# A two-helix minibinder for a bacterial DUF4442 protein

The starting design is a 66-residue minibinder whose two helices lie against a mostly helical patch of the target, a bacterial DUF4442 domain-containing protein.

Target sequence: MQNLANAMLKEFGKTEVPMIGFCEPEILKISAEEIAVRIPLNDRTKNHLQSMYIGTLTVGADIAGGLLAFSMIKQMDLPIDLVFKDFKADFLKRPEADVTFRCTEGAKIQKMVQSTMSDGERVTEPIAITAYCPDKFGEEAVATFILTLSLKKRT

Starting design: SQKAVNFYRAILRILQEDYREAQREVAKRGGASPADRERLREMREDIAAAKRILARQEAAERLRRQ

On the binder's first helix, F7 nestles among target M8, E11, F12 and K74, while A10, I11, I14 and L15 cover the stretch from target N3 to E11. Binder Y8 hydrogen-bonds to the backbone of target K74 and Q75, and binder K3 forms a salt bridge with target E16. On the second helix, D46 hydrogen-bonds to the backbone of target M1, N3 and L4, and I53 rests against target Q75.

All structures and outcomes here are computed predictions, and none has been checked by experiment. Each trial edits the template, meaning the best binder design so far.

## Trial 1

What does A4N do near the start of the first helix?

Result: Computed binding goes up sharply. Alanine has no lasting partner, whereas asparagine hydrogen-bonds to target K74, including its backbone, and lies against target D77. Binder S1 also gains a backbone hydrogen bond to target D77, though binder Y8 loses its bond to target K74. The added polar contacts probably secure this end of the helix. A4N enters the template.

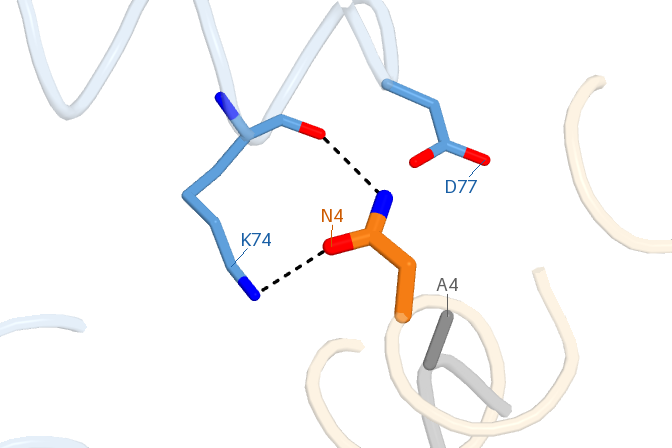
A4N beside target K74 and D77, with the old side chain in gray, the new one in orange and target residues in blue. In every panel, a dashed line is a polar contact in that particular model; the description keeps to bonds found in a majority of the models.

## Trial 2

How does R29K, also in the first helix, fare?

Result: It scores about level with the template and is not kept. Neither side chain holds a contact with the target, and both are positive, which may explain the tie.

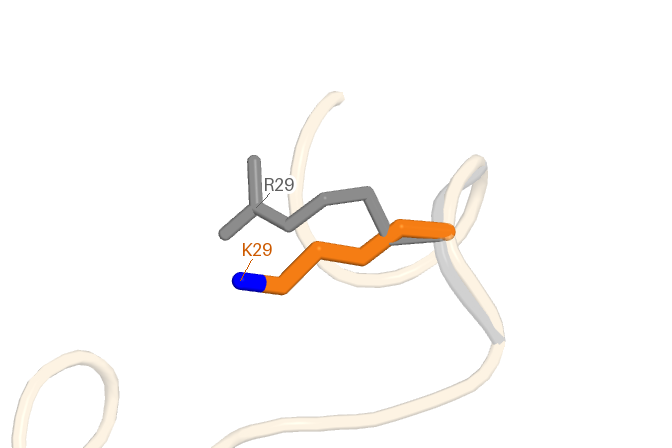
R29K, with no target residue near enough to be drawn.

## Trial 3

What follows from R64A, at the end of the second helix?

Result: The variant is a poorer predicted binder, so R64 stays. Neither residue engages the target consistently, yet contacts disappear elsewhere: binder N4 with target D77, binder I14 with target E11, and binder Q57 with the backbone of target K74. The effect may be indirect, since the contacts at position 64 do not explain it.

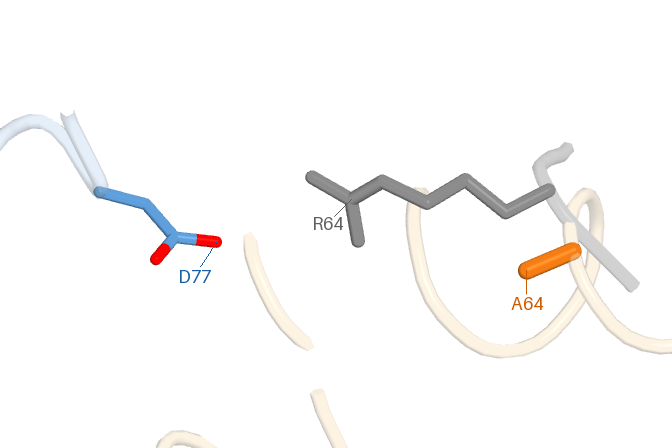
R64A, shown with target D77.

## Trial 4

What happens when Y8S and I14M are combined in the first helix?

Result: The pair scores far below the template and is dropped. Beforehand, binder Y8 lies against target K74 and Q75, bonding to the latter's backbone, and binder I14 covers target A7, K10 and E11. Afterwards the binder cannot be placed reliably, so its new contacts are unknown. Losing the aromatic ring is a plausible cause, but the two edits cannot be separated.

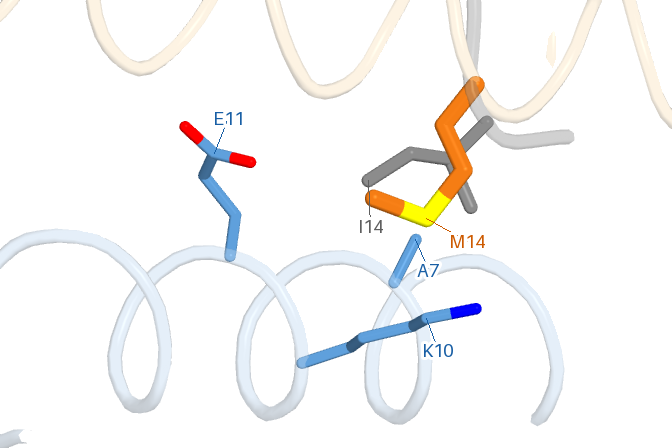
I14M near target A7, K10 and E11.

## Trial 5

How does Y8E do together with E42L in the second helix?

Result: This design is inferior by the score, and neither edit is kept. Glutamate at position 8 only grazes target K74, giving up the tyrosine's hold on target K74 and Q75. Binder S1 and N4 also lose contacts. Position 42 just brushes target N3 before and after, so the missing ring seems the likelier cause, although it is not tested alone.

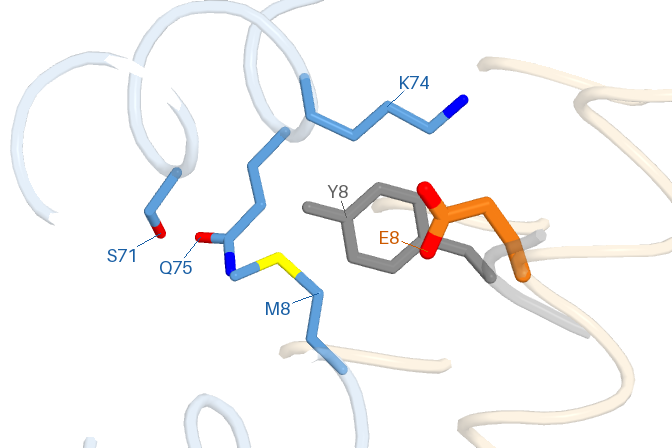
Y8E with target M8, S71, K74 and Q75.

## Trial 6

What is the effect of N4S with F7L?

Result: Computed binding goes down steeply, and the template stands. Serine lacks the asparagine's hydrogen bonds to target K74. Leucine keeps only target E11 from the phenylalanine's partners, leaving M8, F12 and K74. Binder D46 also loosens from target M1 and L4. Both replacements may be too short to reach as before, and their shares of the loss are unknown.

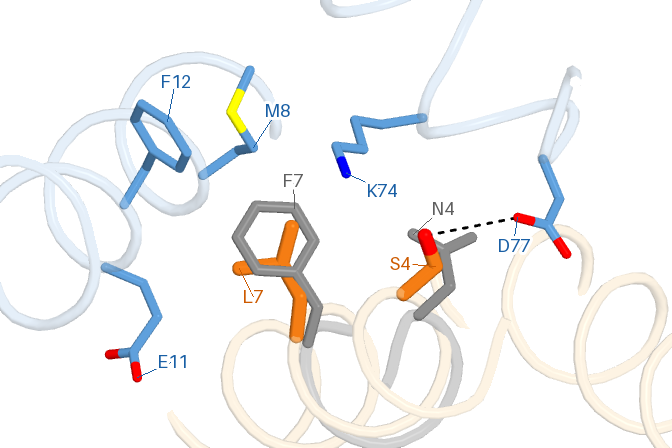
F7L and N4S with target M8, E11, F12, K74 and D77.

## Trial 7

What does I11V change on the first helix's contact face?

Result: The variant is a better predicted binder, and V11 is carried forward. Valine retains the isoleucine's contacts with target A7 and M8 and adds target E11. Binder Y8 regains its bond to the backbone of target K74, while binder N4 loses its own, and binder S1 and N4 part from target D77. A slightly smaller nonpolar side chain may let the helix settle differently.

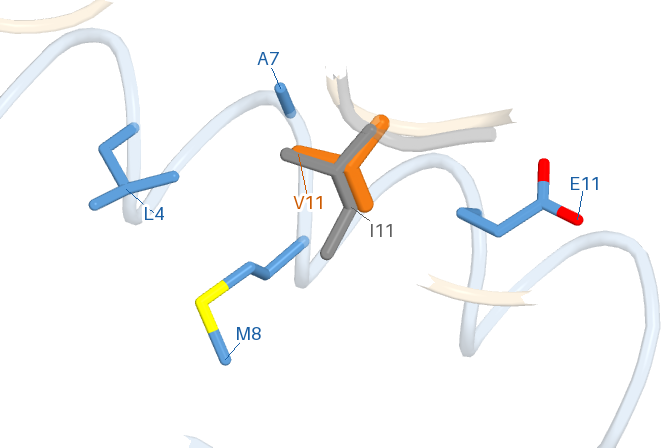
I11V among target L4, A7, M8 and E11.

## Trial 8

How does F7Y fare alongside Q57D in the second helix?

Result: Computed binding is essentially unchanged, so neither edit is adopted. Tyrosine keeps the phenylalanine's partners and adds a hydrogen bond to the backbone of target M8. At position 57, a glutamine that skims the surface becomes a negative charge close to the likewise negative target D77. A gain and a repulsion could be cancelling, or both could matter little.

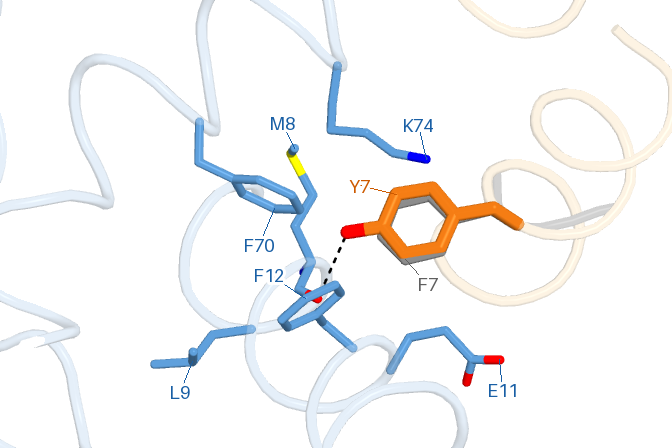
F7Y with target residues including M8, E11, F12 and K74.

## Trial 9

What does F7V do on its own?

Result: The design is far inferior by the score, and F7 remains. The ring spans target M8, E11, F12 and K74, whereas valine scarcely reaches target E11. Neighbouring binder Y8 loses its hydrogen bonds to the target backbone, and new contacts from binder Q57 do not compensate. This single edit suggests that the site needs a large side chain to fill it.

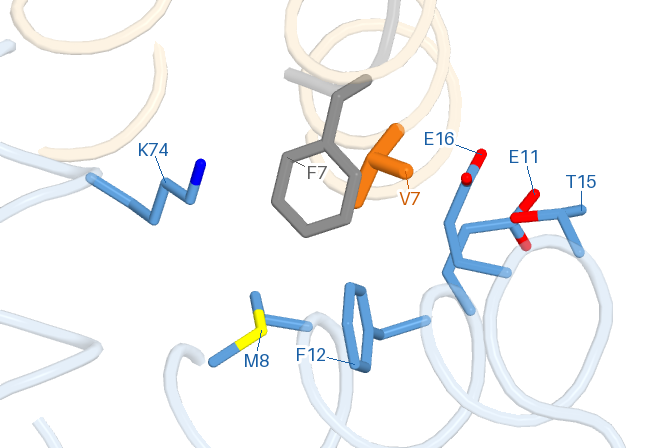
F7V with target residues including M8, E11, F12 and K74.

## Trial 10

What comes of pairing Y8R with L15A?

Result: Together they make a much poorer predicted binder and are set aside. Arginine makes only glancing contact with target K74 and Q75, where tyrosine bonds to their backbone and also meets target M8. Alanine gives up most of the leucine's contact with target N3, L4 and A7. The salt bridge from binder K3 to target E16 goes too. Both edits remove nonpolar surface, so either may contribute.

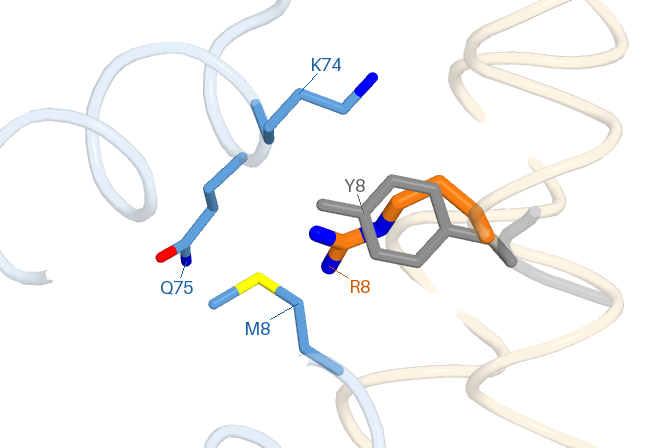
Y8R beside target M8, K74 and Q75.

## Trial 11

What happens when N4A restores the original alanine?

Result: The variant scores about the same as the template, which keeps N4. The hydrogen bond to target K74 disappears with nothing in its place. In this template, however, asparagine already lacks the backbone bond and the contact with target D77 seen in trial 1. Its value therefore seems to depend on how the rest of the helix sits.

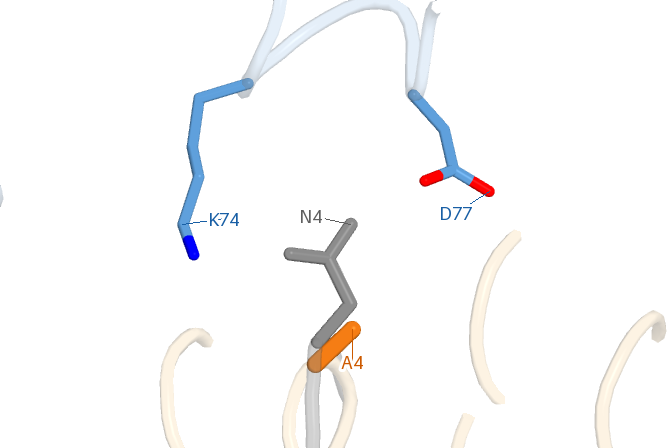
N4A beside target K74 and D77.

## Trial 12

How does K3H, early in the first helix, compare?

Result: Computed binding holds steady, and K3 stays. The lysine's salt bridge with target E16 becomes a hydrogen bond from histidine. A polar partner for this glutamate may be enough, even without a full positive charge.

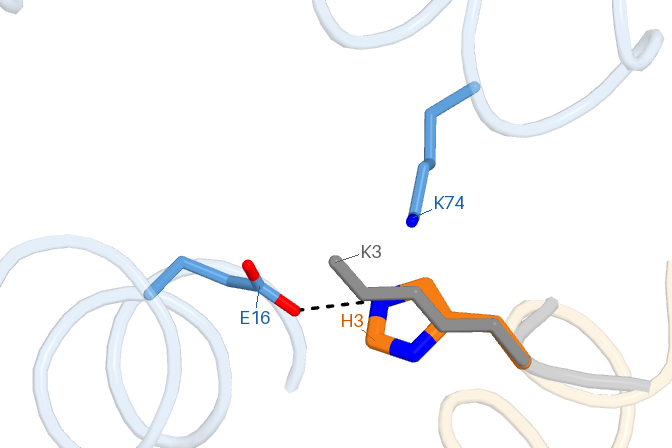
K3H with target E16 and K74.

## Trial 13

What does E42P do in the second helix?

Result: The design is neither superior nor inferior by the score, and the edit is not kept. Both residues only skim target N3, although contacts shift around target K74 and D77. Proline often disrupts helices, but no net cost shows in this prediction.

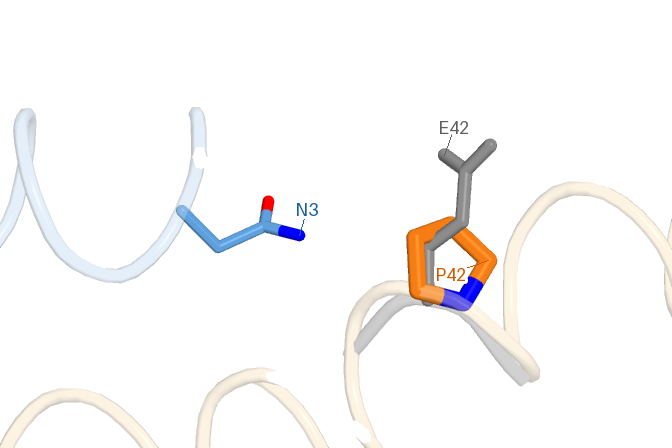
E42P near target N3.

## Trial 14

What is the effect of Y8F with M43L, one edit on each helix?

Result: The pair scores above the template, and both edits are carried forward. Phenylalanine stays against target M8, K74 and Q75 but has no hydroxyl to bond to the backbone. Leucine settles against target N3, which methionine hardly reaches, while binder D46 loses a hydrogen bond to that residue. Binder S1 and N4 recover the contacts lost in trial 7. Neither edit can take sole credit, but the hydroxyl appears dispensable here.

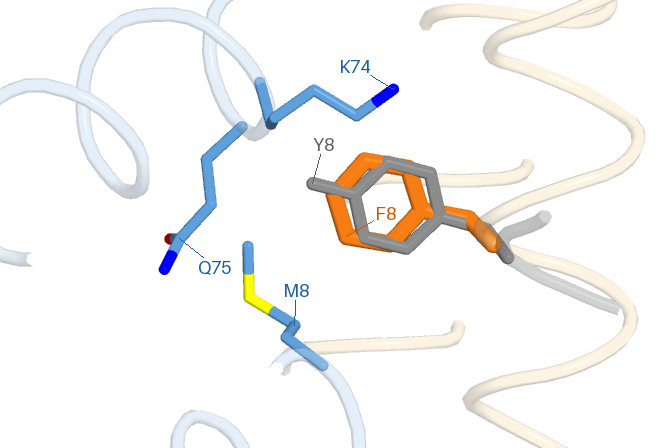
Y8F beside target M8, K74 and Q75.

## Trial 15

How does A10N in the first helix fare?

Result: It gives a comparable predicted binder, so A10 remains. Asparagine keeps the alanine's contact with target E11 and adds a hydrogen bond to it. That bond may bring little because both groups could otherwise bond to water.

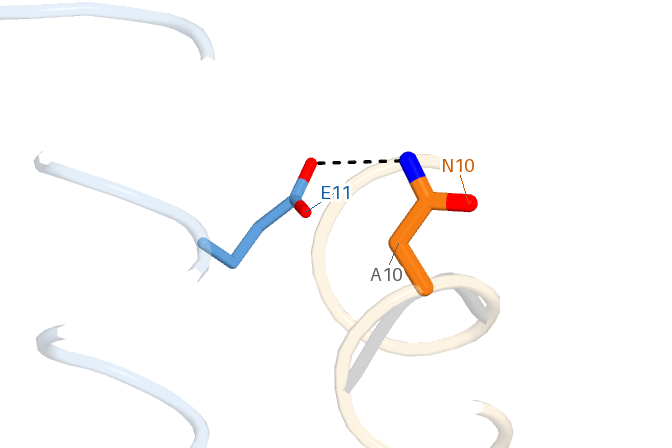
A10N next to target E11.

## Trial 16

What do A10K and L15V do together?

Result: Computed binding stays about where it is, and neither edit is taken up. Lysine adds a salt bridge with target E11, while valine only brushes target N3, L4 and A7, against which leucine sits closely. The charge pair may offset the looser fit, or neither change may matter much.

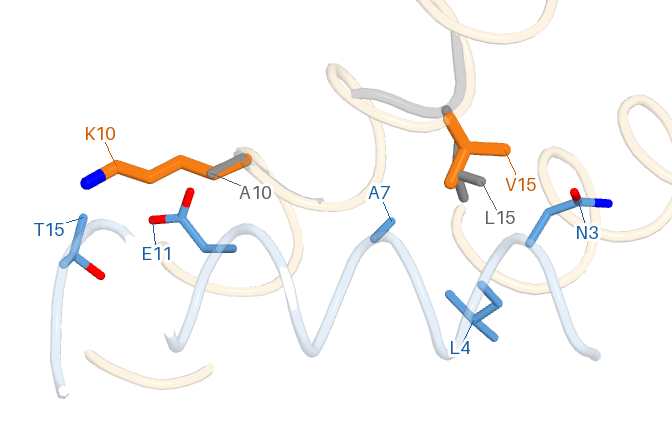
L15V and A10K with target N3, L4, A7, E11 and T15.

## The final design and what the target wants

The best design overall comes from trial 14 and carries A4N, Y8F, I11V and M43L. It scores far above the starting design, and its interface is predicted with confidence.

Final design: SQKNVNFFRAVLRILQEDYREAQREVAKRGGASPADRERLRELREDIAAAKRILARQEAAERLRRQ

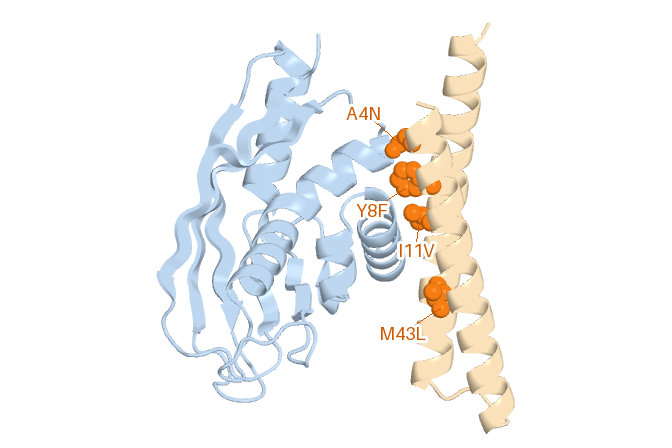
The whole final complex, with the target in pale blue, the binder in pale orange and side chains that differ from the start as orange spheres.

The predictions favor aromatic rings at binder positions 7 and 8, set against target M8, E11, F12, K74 and Q75. Beside them, valine is preferred to isoleucine at position 11, and nonpolar binder I14 and L15 continue the contact along the target's first helix. Asparagine at position 4 appears most useful when it reaches both target D77 and the backbone of target K74.

On the binder's second helix, L43 and D46 meet the target's N-terminus, while I53 and Q57 lie by target Q75, though no trial isolates these residues. Binder positions 3, 10, 29 and 42 tolerate the single edits tried, and an extra hydrogen bond does not by itself ensure better predicted binding.

The predictions argue against alanine at position 64, despite its lack of direct contacts. Above all, they favor keeping both rings, since every variant with an aliphatic residue at position 7, or a small or charged one at position 8, scores below its template.